The nanobody covers a patch of a gammaproteobacterial oxidoreductase where strands and helix ends meet their connecting loops. The surface offers exposed backbone, an aspartate, and a spread of prolines and other nonpolar side chains. Every structure and effect described here is computed, and none has been confirmed by experiment.

Target sequence: MKLGIIGLGDIAQKAYLPYITQLAGVELVFSTRSSEVMKSLAQQYRISEVCSDYRELLKSGVDAVMIHAATSAHVQLAKFFLEKGVPTFVDKPLADNADDVDVLYELAISKGVPLYVALIAAIFPFTTSM

Starting nanobody, numbered sequentially along its chain: QVQLVESGGGLVRTGGSLRLSCAASGSISSSNSFKWYRQAPGLQREWIATIRPGGGTNYASSVEGRFTGSRENEETVYLYLNNLEPEDTAVYYCEVIDFVTFRSYWGQGTQVTVSS

At the start, CDR1 places K35 in a salt bridge with target D63, while S31 rests on target P114 and hydrogen-bonds to Y116. In CDR2, R52 lies against target G85, P53 covers target P87 and P114, and G54 pairs its backbone with that of target G112. In CDR3, I97 and F99 gather around target D63, and F102 reaches a hydrophobic target patch that includes M1, L3, F89 and F124. This design is the first running best, and all mutations are in the binder.

Candidate 1, with G54R, I97Y and F102T, is a weaker predicted binder than the start and is dropped. In a different pose, R54 trades the backbone bond with target G112 for contacts with S110 and K111, and Y97 keeps only target M1. T102 merely grazes target F126. Losing the phenyl ring from the hydrophobic patch is a plausible cost, though not an isolated one.

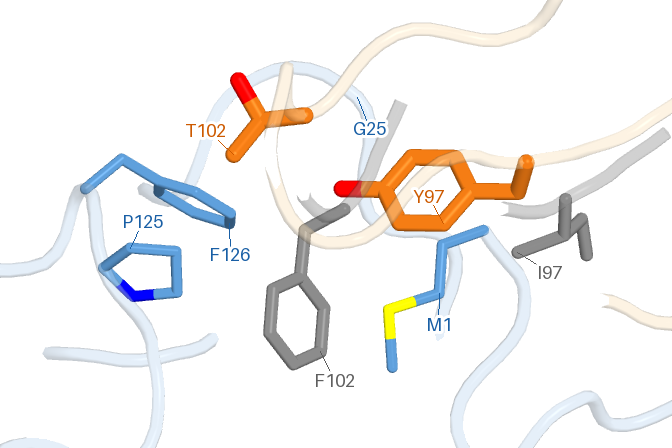
F102T and I97Y near target M1, P125 and F126, with the old binder laid onto the new pose, old side chains gray, new ones orange and target residues blue. In every panel, a dashed line is a polar contact in that particular model; a bond that most other predictions lack is treated as absent in the text.

Modeling suggests that with S31L, P53I and F99W, candidate 2 gains affinity, so it becomes the running best. W99 keeps the packing against target D63, A64 and P87, and its backbone bonds to target Y116, a partner that position 31 gives up. I53 holds target P87 but not P114. The pose shifts: binder K35 gains a bond to the target G61 backbone, framework W47 meets target K59 and S60, and F102 leaves target M1 and L3. The gain may come from this reseating as a whole.

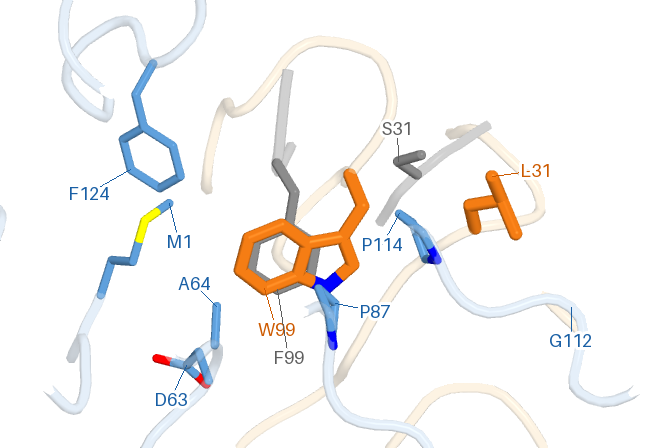
F99W and S31L beside target D63, A64, P87 and P114.

For K35Y, R52S and I53S in candidate 3, the prediction is strongly unfavorable. The binder can no longer be placed reliably. Tyrosine cannot reproduce the salt bridge to target D63, and the serines remove bulk that lay against target K84, G85 and P87, so several losses may add up.

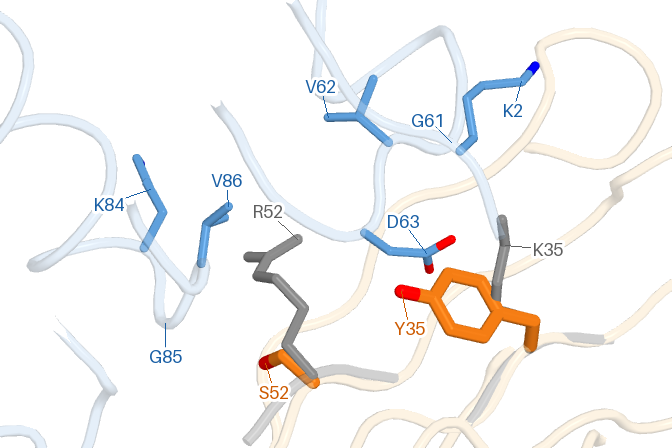
R52S and K35Y laid onto the earlier pose, near target D63, K84 and G85.

Candidate 4, carrying F102H, S104G and Y105W, is predicted to bind about as well as the running best and is not adopted. H102 covers less of the hydrophobic patch but keeps target I123 and F124 and hydrogen-bonds to Y116, which may compensate. Neither G104 nor W105 makes a lasting contact.

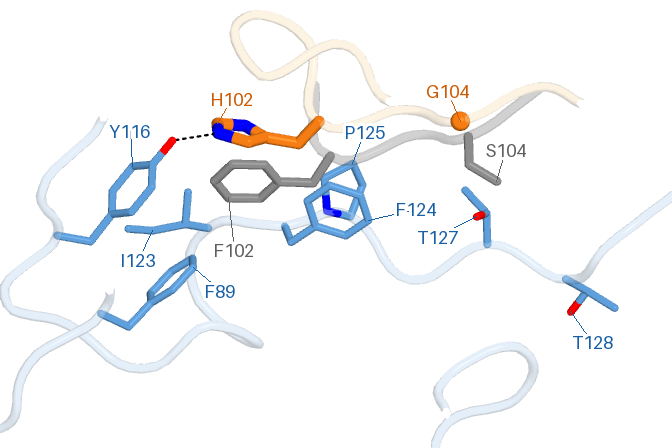
F102H and S104G with target Y116, I123, F124 and T128.

With L31R, K35H and R52Y, candidate 5 loses much of its modelled affinity and has no dependable pose. A largely neutral histidine is probably a poor substitute for lysine beside target D63. However, the arginine that bonded to the target K84 backbone is also gone, and position 31 gains a charge near target P114.

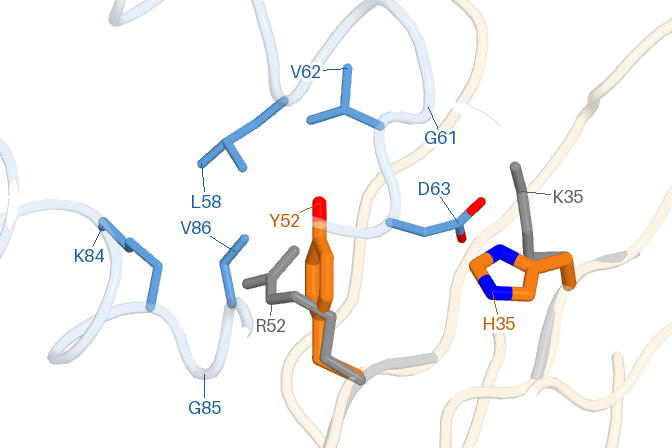
R52Y and K35H laid onto the earlier pose, near target G61, D63 and K84.

The computed effect of I53V, S104G and Y105W in candidate 6 is strongly unfavorable. V53 sits against target V113 instead of P87, binder R52 loses its packing with target K84, and F102 leaves target P125. The other two mutations were tolerated in candidate 4, so suspicion falls on the shorter valine, although these modest rearrangements hardly explain so large a drop.

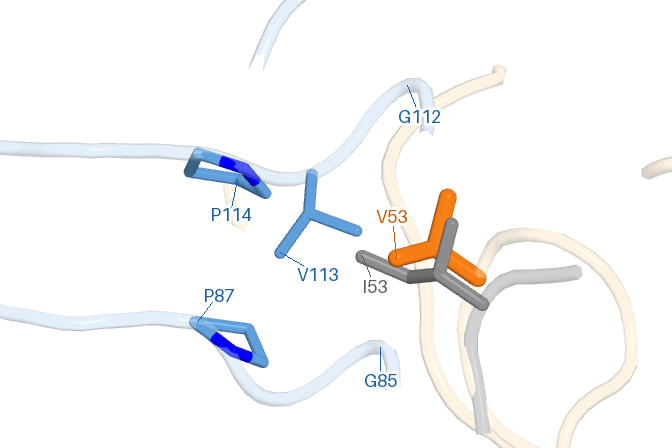
I53V among target P87, V113 and P114.

Candidate 7, with R52Y, G56N and N58S, is a stronger predicted binder and becomes the running best. Y52 lies across target L58, G85 and V86 and bonds to the V62 backbone. N56 takes over the arginine's bond to the target K84 backbone, while S58 stays against target L58. Binder I53 adds a backbone pairing with target G85 and a contact with P114. CDR2 appears to fit these loops more closely, though no single mutation can be credited.

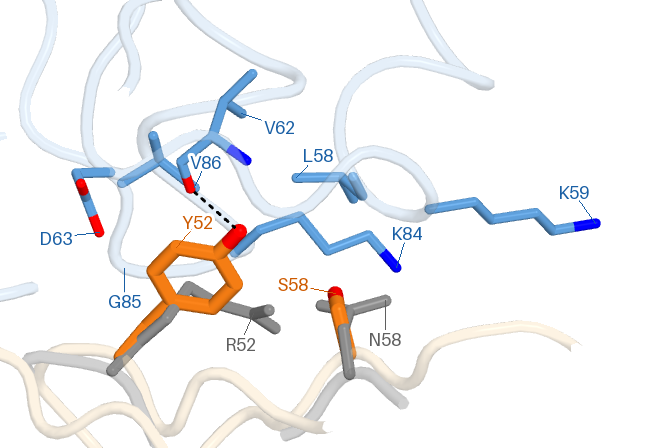
R52Y and N58S beside target L58, V62, G85 and V86.

Upon K35T, Y52H and W99F, modeling suggests that candidate 8 loses affinity heavily. No reliable pose emerges. Phenylalanine served at position 99 in the starting design, so the likelier causes are the missing charge opposite target D63 and a smaller ring at 52, which may not reach target V62.

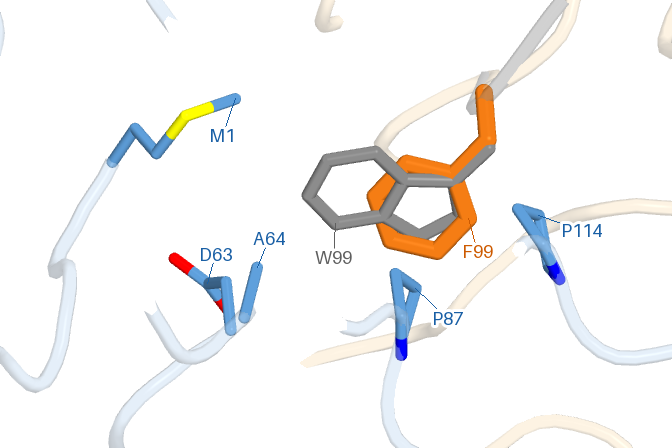
W99F laid onto the earlier pose, near target D63, A64 and P87.

Y52T, I97L and R103W, in candidate 9, are predicted to be very unfavorable. T52 bonds to the target K84 backbone and keeps G85 but gives up L58, V62 and V86, and binder I53 loses its pairing with target G85. L97 adds target M1 and W103 finds target T127, apparently too little to offset the changes in CDR2.

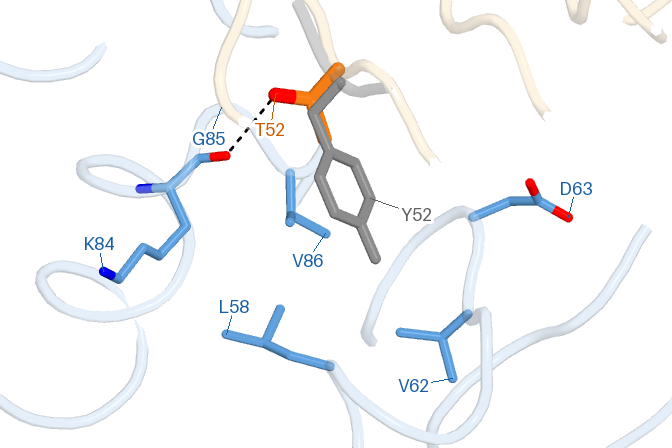
Y52T with target L58, K84, G85 and V86.

Candidate 10, bearing K35Q, Y59E and W99M, is expected to bind far more weakly than the running best. Its placement is uncertain. Glutamine cannot form the salt bridge to target D63, and methionine lacks the broad ring that covered target M1, D63, A64 and P87. Binder Y59 only brushed target K59, so it had less to lose.

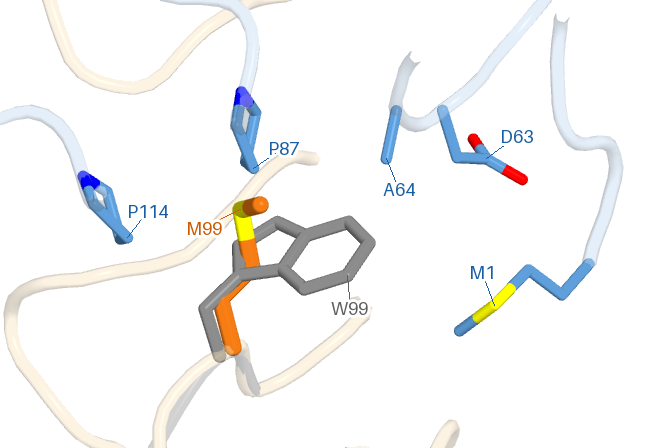
W99M laid onto the earlier pose, near target M1, D63 and P87.

With Y52F, Y59V and S104Q, candidate 11 roughly retains its modelled affinity, and the running best stands. F52 loses the bond to target V62 but preserves the packing with L58, G85 and V86, which suggests that the ring matters more than the hydroxyl. Binder N56 moves its hydrogen bond to the target E83 backbone, while V59 and Q104 only skim the surface.

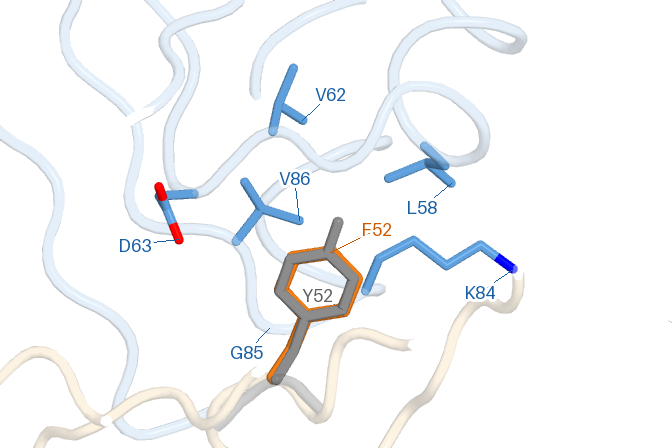
Y52F beside target L58, V62, G85 and V86.

For L31F, S58R and F102P in candidate 12, the prediction is sharply unfavorable, with no trustworthy pose to inspect. Proline removes the aromatic contact with target Y116 and F124 and may distort CDR3. The larger residues at 31 and 58 could also crowd the interface.

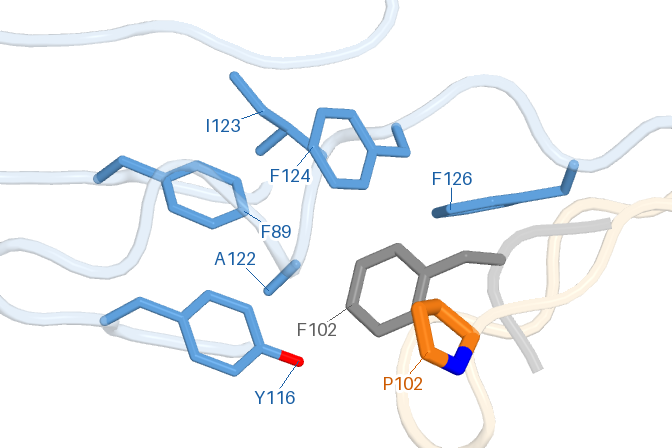
F102P with target F89, Y116 and F124.

Candidate 13, with L31Q, K35D and F102L, is a much weaker predicted binder and does not settle convincingly on the target. D35 would put a negative charge opposite target D63, presumably turning attraction into repulsion. Any further cost from losing the ring at 102 or changing the peripheral L31 cannot be separated out.

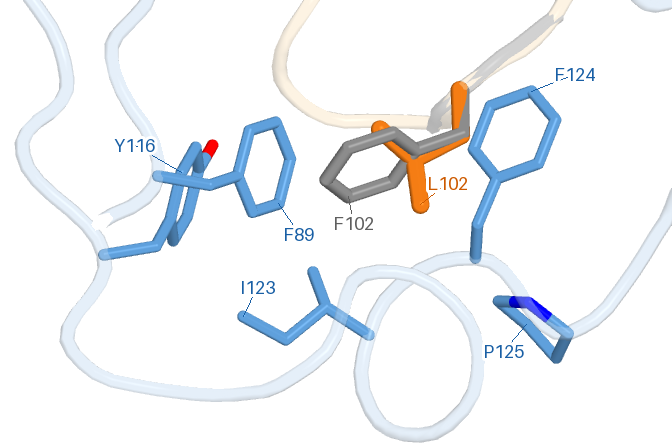
F102L laid onto the earlier pose, near target Y116, I123 and F124.

Modeling suggests that Y52L, I53H and Y59D cost candidate 14 a great deal of affinity. Its position on the target is unresolved. Leucine lacks the flat face that lay over target G85 and V86, and histidine may fit poorly where isoleucine met target V113 and P114. The role of D59 is unclear.

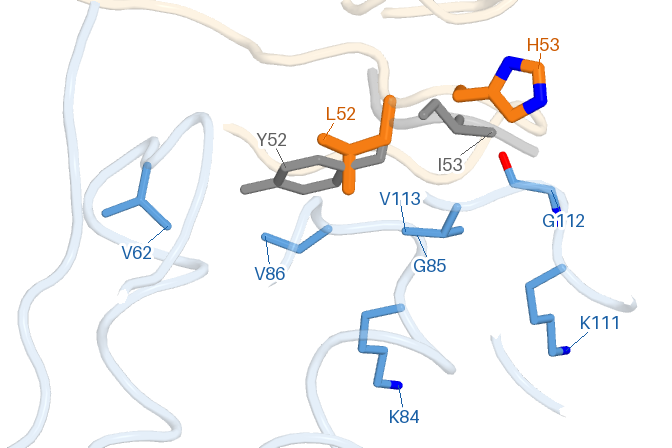
Y52L and I53H with target G85, V86 and V113.

The computed effect of K35R, S58L and I97L in candidate 15 is strongly unfavorable. R35 keeps the salt bridge with target D63 but loses the bond to the G61 backbone. Both leucines keep their predecessors' partners, and L97 adds target F126. Yet binder W47 leaves target K59, Y52 leaves target L58, and I53 loses its pairing with target G85, as though the added bulk unseats the neighboring contacts.

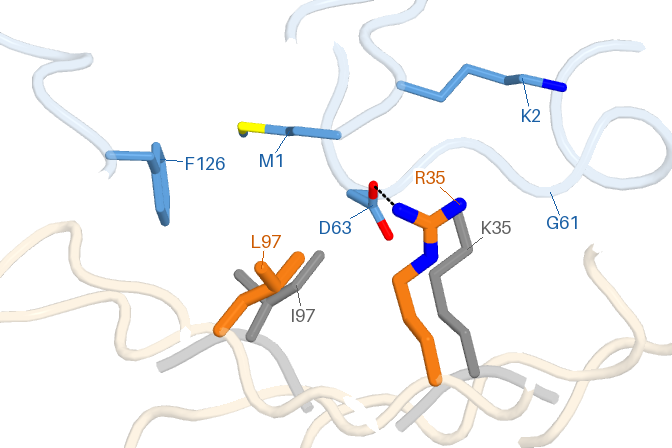
K35R and I97L near target G61, D63 and F126.

The overall best is candidate 7, which carries S31L, R52Y, P53I, G56N, N58S and F99W and is predicted to bind far better than the start.

Final sequence: QVQLVESGGGLVRTGGSLRLSCAASGSISSLNSFKWYRQAPGLQREWIATIYIGGNTSYASSVEGRFTGSRENEETVYLYLNNLEPEDTAVYYCEVIDWVTFRSYWGQGTQVTVSS

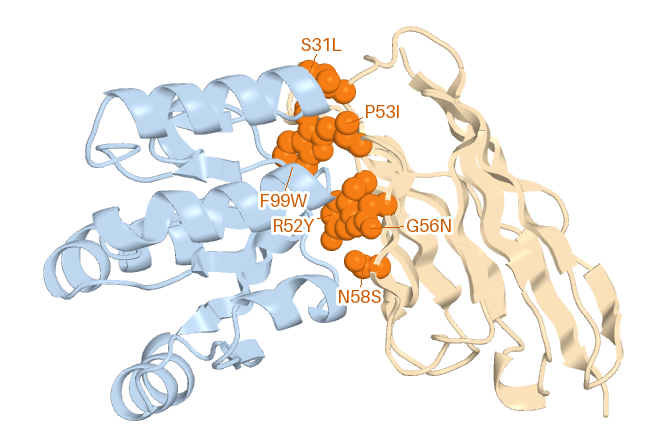
The final complex, with the target pale blue, the binder pale orange and side chains that differ from the start as orange spheres.

The predictions favor a lysine at binder position 35, pairing with target D63 and bonding to the G61 backbone. Every candidate that replaces it fares far worse, even with arginine, although each also carries other mutations. In CDR2 they favor tyrosine or phenylalanine at 52 over target L58, G85 and V86, together with isoleucine at 53, an asparagine at 56 that reaches target backbone, and a small residue at 58. Framework W47 extends the interface across target K59 to G61.

In CDR3, the favored arrangement has isoleucine at 97 beside target D63, tryptophan at 99 over target A64 and P87, and an aromatic ring at 102, either phenylalanine or histidine, against target Y116 and F124. Changes at binder positions 59 and 103 to 105 show no predicted benefit. The changes to avoid are replacing K35, putting a small or aliphatic residue at 52, shortening I53, adding bulk at 58, and giving up the aromatic side chains at 99 and 102.